Q: The target is proteinase inhibitor I36 SMPI from Actinosynnema, possibly just one domain of it: MTTSKPIAALATALLALAAAPGAHAATAVADAPAQATCEFAGTLCLWDRTGFTGTRFTVSPFPPGTATCVDLVEHGWGERARSAVNTSTKTMALFLTDDCTGHPYPVDAGSSQSELNIAANSAWVQ

The starting antibody Fv, with heavy (H:) and light (L:) chains each numbered sequentially, is: VH: QVQLVQSGAEVKKPGASVKVSCKASGFTFTDYEMHWVRQAPGQRLEWMGWIYAGKGTPIYDAKFQGRVTITRDTSASTAYMELSSLRSEDTAVYYCARDGTRRDPSDVWGQGTLVTVSS VL: DIVMTQSPDSLAVSLGERATINCKSSQSLGLSFLLKNYLAWYQQKPGQPPKLLIYWASNRASGVPDRFSGSGSGTDFTLTISSLQAEDVAVYYCKQGLYPSTFGGGTKVEIK

The two are predicted to dock like this:
């Protein structure tokens, strides 16, 4: 029925390791231990390599306490994520579609997945 | 009318591969996820994987990872499931199904394809 | 994987009486913010594909008689047939729709 245009999830690029670029999309290459590399509360951290390595993309709902669908393709992250950490207290989900329709692939509250079995195109963050 | 028509029954020897087709009609194929589910005689249904027909991206149950390949051909509105390294316990009816959406929550199932693996 | 446990394995019910089938998941099927439970019920008769009865735990699929209803949330779900008819003799399966998707073992419903 209603095409969900996602409520703006702030894709925070702000904690790339280096000096902050001016854009919301950040690219950072980090060799990272599992939990120390997702340092933000209430956040979904995605990496383009297994084991929480490679380039990281972070997304959290804005304002805090909302829920939204993030189109990963629109951010250049279509089918890129290979590992994930969810630092929030709520389950988030990944989807094969780019609009959070279809069957969810859960990323449980507080969990780390060193190898994702989905080539995700959207994420539900909350 | 919404319909899924599967290819016919197959008899295979252990070690071979089988590829089952599932032709869709009556809906916009690229808008939907397609499932493959099998049922061995007298057993419960067993989910094998999904594919989003729009991007052609599959996801599989770990039990079949490495043996199953789910694909689609958008110009033919057809999904495919190929299972390799067949064993006798792969004898089952294989179903394709179109998943429901928020706007159209009903799913649609193909008629099933019996695959017999005889040693 | 989320294990789906159905009870009973079989059920004999007199025509016109209530049939109740339970399904328990080893993990919650609800995405609590969306208030959706990714649980479906299917009917399967011999030689036929499964037929969807209930989606999202409690929503009746199109064309399904209103004697079929689903209830429950989280991990405990119920399919109820309020007045069993002869054509309701079948095996009933629950299915969870999270990755990886899994089915219950089935409940055979017969006429007593």
């Amino acid at each position: 029925m209603t095409t969900s245009k996602p409520i703006a999830a702030l894709a925070t690029a702000l904690l790339a390791l280096a000096a902050a670029p001016g854009a919301h999309a950040a690219t950072a290459v980090a060799d990272a231990p599992a939990q120390a590399t997702c340092e933000f509360a209430g956040t979904l951290c995605l990496w383009d390599r297994t084991g929480f390595t490679g380039t990281r993309f972070t997304v959290s709902p804005f304002p805090p306490g909302t829920a939204t669908c993030v189109d990963l393709v629109e951010h250049g992250w279509g089918e890129r994520a290979r590992s994930a950490v969810n630092t929030s207290t709520k389950t988030m989900a990944l989807f094969l579609t780019d609009d959070c329709t279809g069957h969810p692939y859960p990323v449980d509250a507080g969990s780390s997945q060193s190898e994702l079995n989905i080539a995700a195109n959207s994420a539900w963050v909350q | 009318q919404v319909q899924l028509v599967q290819s016919g029954a197959e008899v295979k020897k252990p070690g071979a591969s089988v590829k089952v087709s599932c032709k869709a009609s009556g809906f916009t194929f690229t808008d939907y996820e397609m499932h493959w589910v099998r049922q061995a005689p007298g057993q419960r249904l067993e989910w094998m994987g999904w594919i989003y027909a729009g991007k052609g991206t599959p996801i599989y149950d770990a039990k079949f990872q490495g043996r199953v390949t789910i694909t689609r051909d958008t110009s033919a509105s057809t999904a495919y499931m190929e299972l390799s390294s067949l064993r006798s316990e792969d004898t089952a009816v294989y179903y394709c199904a179109r998943d429901g959406t928020r706007r159209d929550p009903s799913d649609v199932w193909g008629q099933g394809t019996l695959v017999t693996v005889s040693s | 994987d989320i294990v789906m446990t159905q009870s009973p394995d079989s059920l004999a019910v007199s025509l016109g009486e209530r049939a109740t089938i339970n399904c328990k998941s080893s993990q919650s099927l609800g995405l609590s913010f969306l208030l959706k439970n990714y649980l479906a019920w299917y009917q399967q008769k011999p030689g036929q594909p499964p037929k969807l009865l209930i989606y999202w735990a409690s929503n009746r699929a199109s064309g399904v008689p209103d004697r079929f209803s689903g209830s429950g949330s989280g991990t405990d779900f119920t399919l109820t047939i309020s007045s069993l008819q002869a054509e309701d003799v079948a095996v009933y399966y629950c299915k969870q729709g999270l990755y990886p998707s899994t089915f219950g073992g089935g409940t055979k419903v017969e006429i007593k």

A: All structures and binding effects here are computed predictions, not measurements.

Q: Does changing L:leucine 31 to phenylalanine and L:tyrosine 99 to glutamate reduce predicted affinity?

A: Yes, sharply, so the starting design remains the template, the best so far. L:Leu31 rests against target Thr91 and Pro104, while L:Tyr99 makes a backbone hydrogen bond with Pro104 and lies against Tyr105 and Asn117. Glutamate may suit that partly nonpolar patch poorly, but the variant has no reliable pose to check.

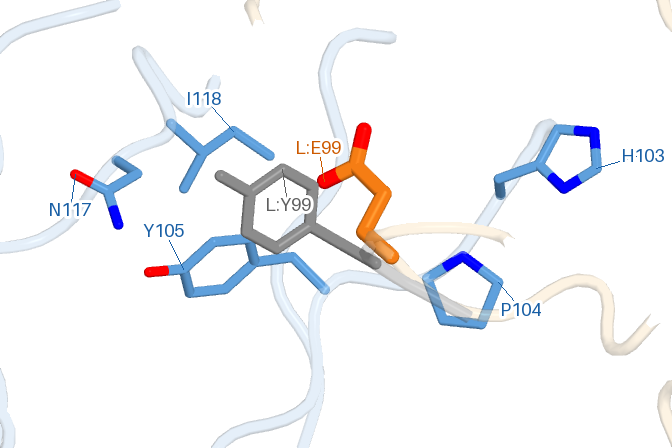
L:tyrosine 99 to glutamate, overlaid on the template's pose near target Pro104, Tyr105 and Asn117, with the old side chain gray, the new orange and the target blue. Dashes in these pictures mark polar contacts in a single prediction; the text goes by what most predictions agree on, which may be fewer bonds.

Q: Is H:glutamate 33 to glutamine with H:lysine 55 to asparagine an upgrade?

A: No, a predicted downgrade. H:Glu33 hydrogen-bonds to the backbone of target His103, which glutamine only grazes. H:Lys55 leans on target Asn121, which the shorter asparagine hardly reaches. Either loss could matter.

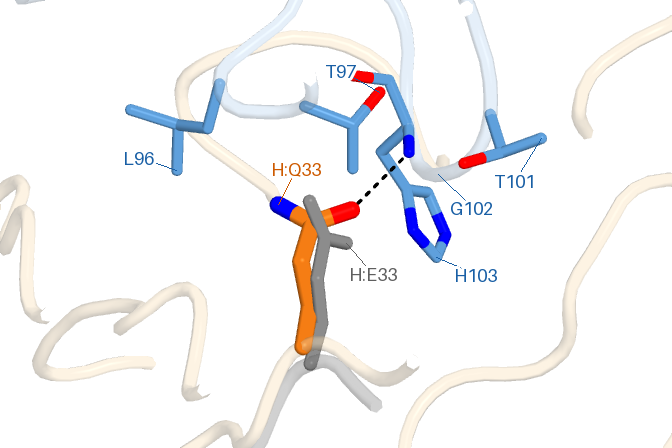
H:glutamate 33 to glutamine, beside target Gly102 and His103.

Q: With H:tyrosine 52 to arginine and H:arginine 103 to leucine, is the binder stronger or weaker than the template?

A: Weaker, in the prediction. H:Tyr52 covers target Leu96 and Thr97; arginine keeps Thr97 but trades the Leu96 packing for a backbone hydrogen bond. H:Ile59 also loses target Tyr105, Asn117 and Ile118, although L:Tyr99 picks up Ile118. Neither residue at H:103 makes steady contact, so lost packing seems the likelier cause.

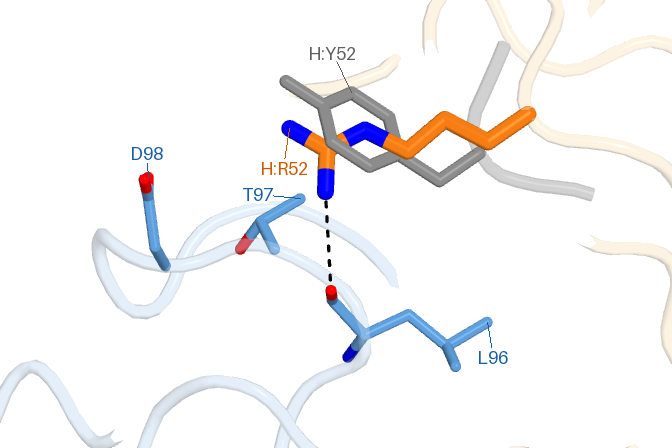
H:tyrosine 52 to arginine, beside target Leu96 and Thr97.

Q: Does changing H:threonine 57 to asparagine and H:arginine 102 to proline reduce affinity?

A: No, it raises predicted affinity, and this becomes the template. In CDR-H2, asparagine gives up threonine's hydrogen bond to target Glu79 but still nestles against Glu79 and Leu96, and it bonds to the backbones of Leu96 and Ala119. An amide, both donor and acceptor, suits exposed backbone. H:Pro102 loses only a glancing touch on target Cys100, though it could contribute by stiffening CDR-H3.

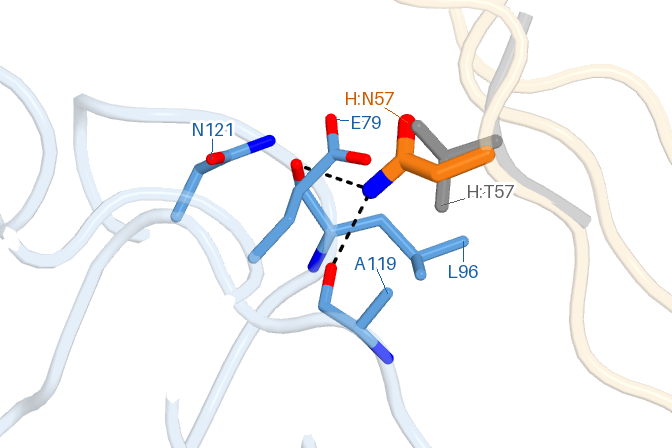
H:threonine 57 to asparagine, among target Glu79, Leu96 and Ala119.

Q: Is H:isoleucine 59 to tyrosine with L:leucine 31 to serine an upgrade?

A: No, a severe predicted downgrade, with no dependable pose. H:Ile59 fits among target Leu96, Tyr105, Asn117 and Ile118, where tyrosine may be too bulky. L:Leu31 only skims target Thr91 here, but its substitution cannot be cleared.

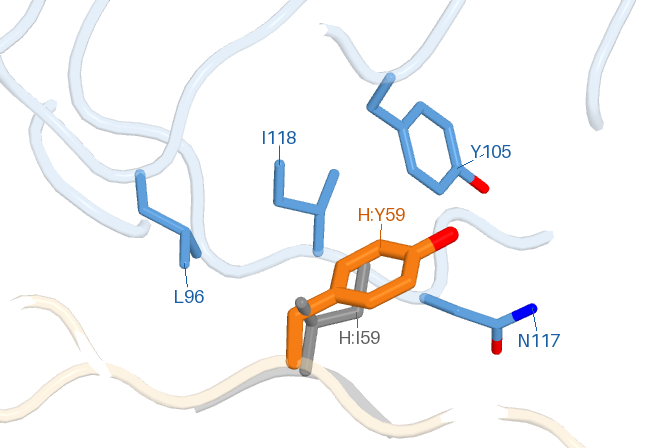
H:isoleucine 59 to tyrosine, overlaid on the template's pose near target Leu96, Tyr105 and Ile118.

Q: Do H:tyrosine 52 to threonine and L:leucine 98 to methionine make a stronger or weaker binder?

A: A much weaker one, as modelled. Threonine keeps target Leu96 but loses Thr97, and methionine keeps target Pro104 but loses Pro106. H:Glu33 lets go of target Gly102 and His103, while H:Asn57 swaps its Leu96 backbone bond for one to Glu79. The loosening seems to spread beyond the substitutions.

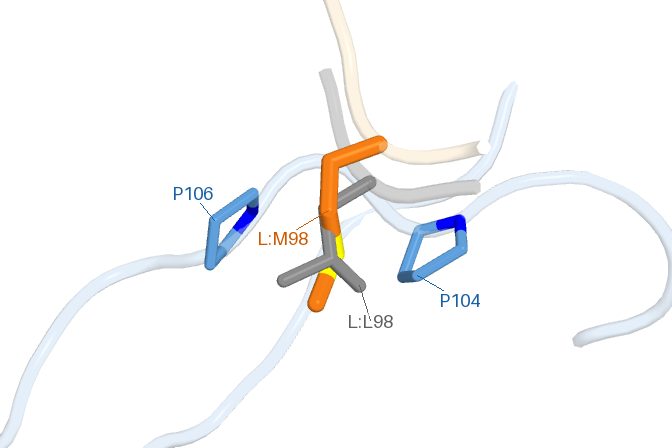
L:leucine 98 to methionine, beside target Pro104 and Pro106.

Q: Does changing H:glutamate 33 to threonine and L:tyrosine 99 to isoleucine reduce affinity?

A: No, predicted affinity stays about level, and the template stands. Threonine loses target Gly102 and the His103 backbone bond, and H:Ile59 slips off Tyr105. L:Ile99 keeps the backbone bond to target Pro104 and presses against His103, Pro104 and Tyr105 instead of Tyr105 and Asn117, perhaps offsetting the losses.

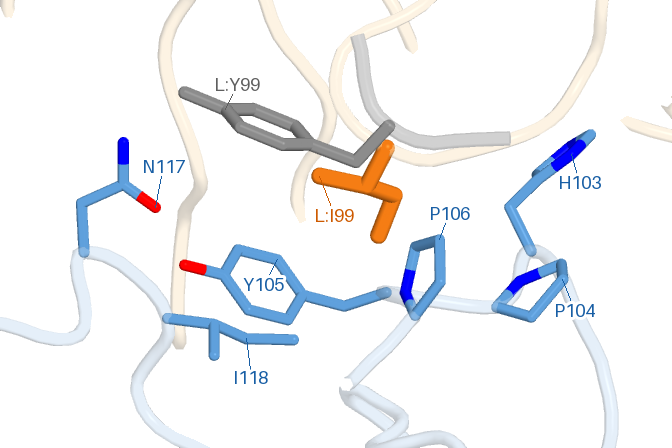
L:tyrosine 99 to isoleucine, beside target His103, Pro104 and Tyr105.

Q: Is L:lysine 95 to threonine with L:leucine 98 to threonine an upgrade?

A: No, more of a predicted sidegrade, and neither is kept. L:95 loses only a faint contact with target His103. L:Thr98 still meets both target Pro104 and Pro106, suggesting that a smaller branched side chain suffices.

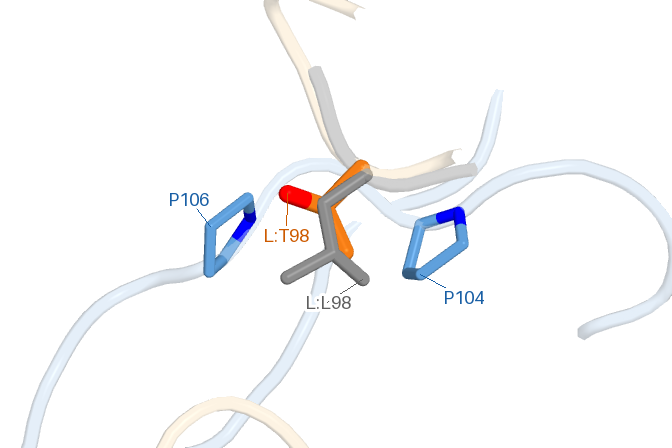
L:leucine 98 to threonine, beside target Pro104 and Pro106.

Q: Is the variant with H:lysine 55 to arginine and L:tyrosine 38 to tryptophan stronger or weaker?

A: It is predicted to be stronger, and becomes the template. Where lysine only brushes target Val73, Glu79 and Asn121, arginine forms a salt bridge with Glu79, its guanidinium well shaped for a carboxylate. In CDR-L1, tryptophan's larger ring extends the packing from target Pro104 to His103. Either or both could explain the gain.

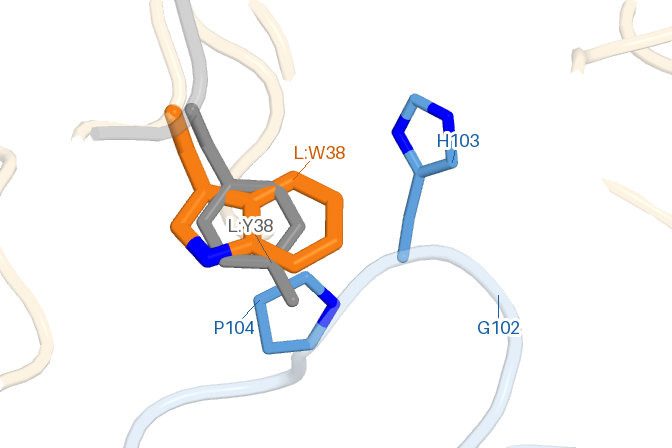
L:tyrosine 38 to tryptophan, beside target His103 and Pro104.

Q: Does changing H:arginine 55 to glycine and L:serine 32 to arginine reduce affinity?

A: Yes, predicted affinity falls steeply, and no credible pose emerges. Glycine cannot form the salt bridge with target Glu79, and arginine might crowd the spot where L:Ser32 just reaches target Gln126. Their effects cannot be separated.

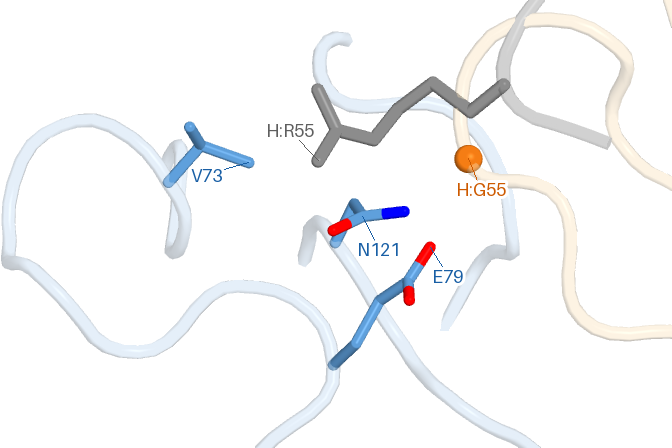
H:arginine 55 to glycine, near target Val73, Glu79 and Asn121.

Q: Is H:aspartate 99 to leucine with H:proline 102 to arginine an upgrade?

A: Yes, a predicted upgrade, and both enter the template. In CDR-H3, leucine gives up aspartate's hydrogen bond and most of its contact with target His103, and L:Gly97 loses its bond there too. However, H:Glu33 and H:His35 gain hydrogen bonds to that histidine, so it may settle better with these partners. The restored H:Arg102 only grazes target Cys100, Thr101 and Trp124.

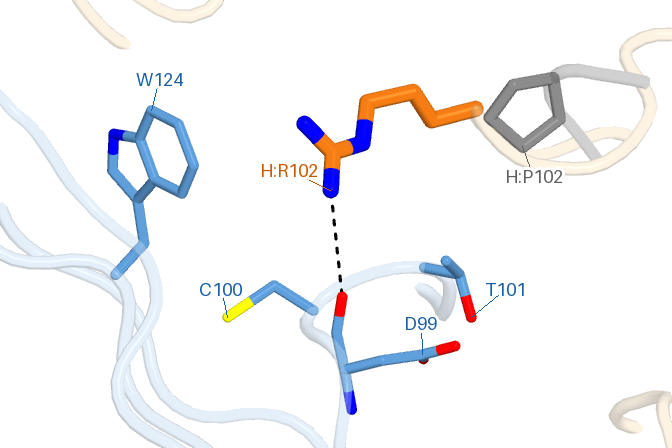
H:proline 102 to arginine, near target Cys100, Thr101 and Trp124.

Q: Do H:tyrosine 52 to leucine and L:tyrosine 99 to leucine give a stronger or weaker binder?

A: Far weaker, by prediction. H:Leu52 retains target Leu96 and Thr97, and L:Leu99 makes the same contacts as the earlier isoleucine, so these explain little. Elsewhere H:Glu33 gains packing on target His103, but H:His35 loses its bond to it, and H:Asn57 loses its Glu79 contact and Leu96 backbone bond.

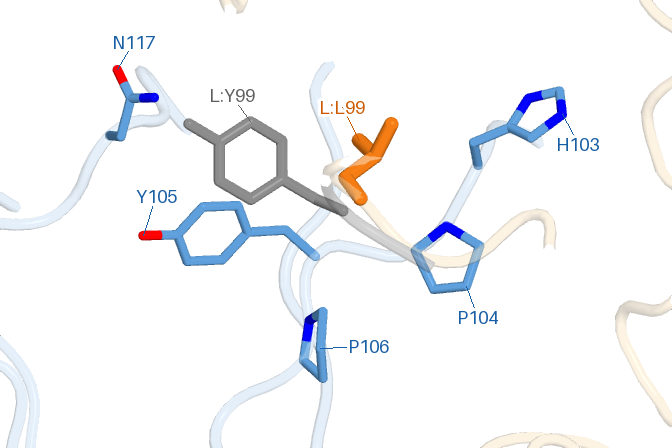
L:tyrosine 99 to leucine, beside target His103, Pro104 and Tyr105.

Q: Does changing H:tyrosine 52 to leucine and H:glycine 100 to tyrosine reduce affinity?

A: No, computed affinity is about unchanged, and the template stays. Leucine again covers target Leu96 and Thr97, and H:100 keeps its backbone bond to His103. H:Asn57 loses its hold on target Glu79 and Leu96, while H:Arg55 gains a salt bridge with Asp98. This points toward L:Leu99 in the previous step's decline, unless H:Tyr100 compensates here.

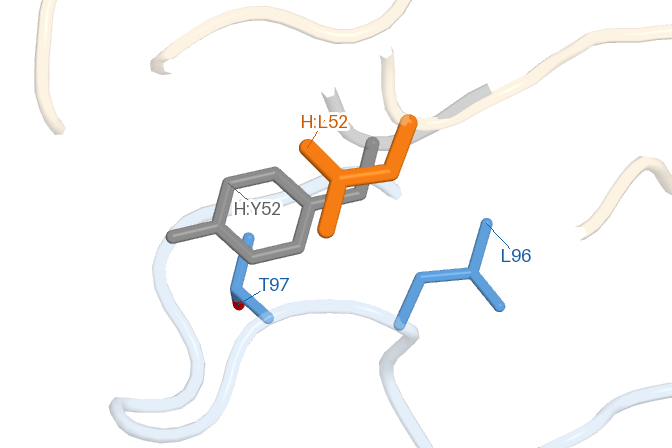
H:tyrosine 52 to leucine, beside target Leu96 and Thr97.

Q: Is H:arginine 103 to asparagine with L:phenylalanine 33 to tryptophan an upgrade?

A: No, a predicted sidegrade, so neither is kept. Asparagine settles against target Thr101, which arginine only brushes, and either aromatic ring at L:33 rests on target Trp124. The extra ring area appears to add little.

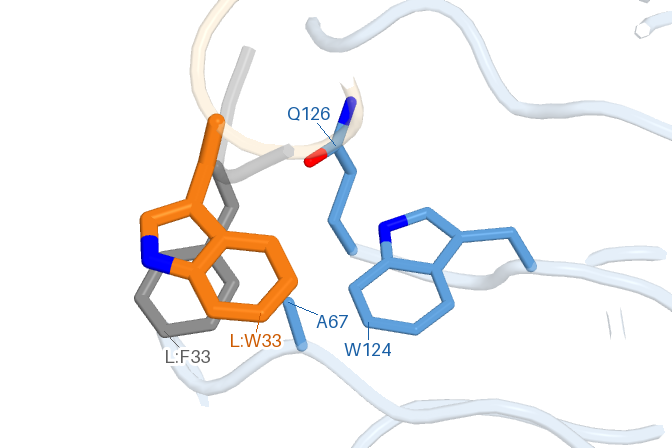
L:phenylalanine 33 to tryptophan, near target Trp124 and Gln126.

Q: Which design is best overall?

A: The one carrying H:Arg55, H:Asn57, H:Leu99 and L:Trp38. It has a confidently modelled interface and is predicted to bind far better than the start: VH: QVQLVQSGAEVKKPGASVKVSCKASGFTFTDYEMHWVRQAPGQRLEWMGWIYAGRGNPIYDAKFQGRVTITRDTSASTAYMELSSLRSEDTAVYYCARLGTRRDPSDVWGQGTLVTVSS VL: DIVMTQSPDSLAVSLGERATINCKSSQSLGLSFLLKNWLAWYQQKPGQPPKLLIYWASNRASGVPDRFSGSGSGTDFTLTISSLQAEDVAVYYCKQGLYPSTFGGGTKVEIK

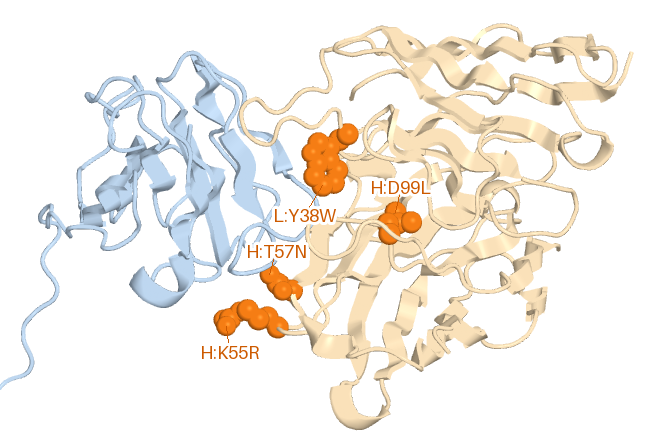
The final complex, with the target pale blue, the binder pale orange and side chains that differ from the start as orange spheres.

Q: What does this target want from a binder?

A: The predictions favor surrounding the loop at target His103 and Pro104. The histidine takes hydrogen bonds from H:Glu33, H:His35 and the H:Gly100 backbone, with H:Trp50 alongside. The proline takes packing from L:Leu31, L:Trp38 and L:Leu98, plus a backbone bond from L:Tyr99.

Nearby, they favor arginine at H:55 for target Glu79, an amide at H:57 for the Leu96 and Ala119 backbones, and tyrosine or perhaps leucine at H:52 over Leu96 and Thr97. Compact, nonpolar H:Ile59 suits target Tyr105 and Ile118, and an aromatic at L:33 suits Trp124.

They caution against arginine or threonine at H:52, asparagine or glycine at H:55, tyrosine at H:59, glutamate or leucine at L:99, and replacing L:Leu31. Every substitution comes paired with another, so each individual preference remains an inference.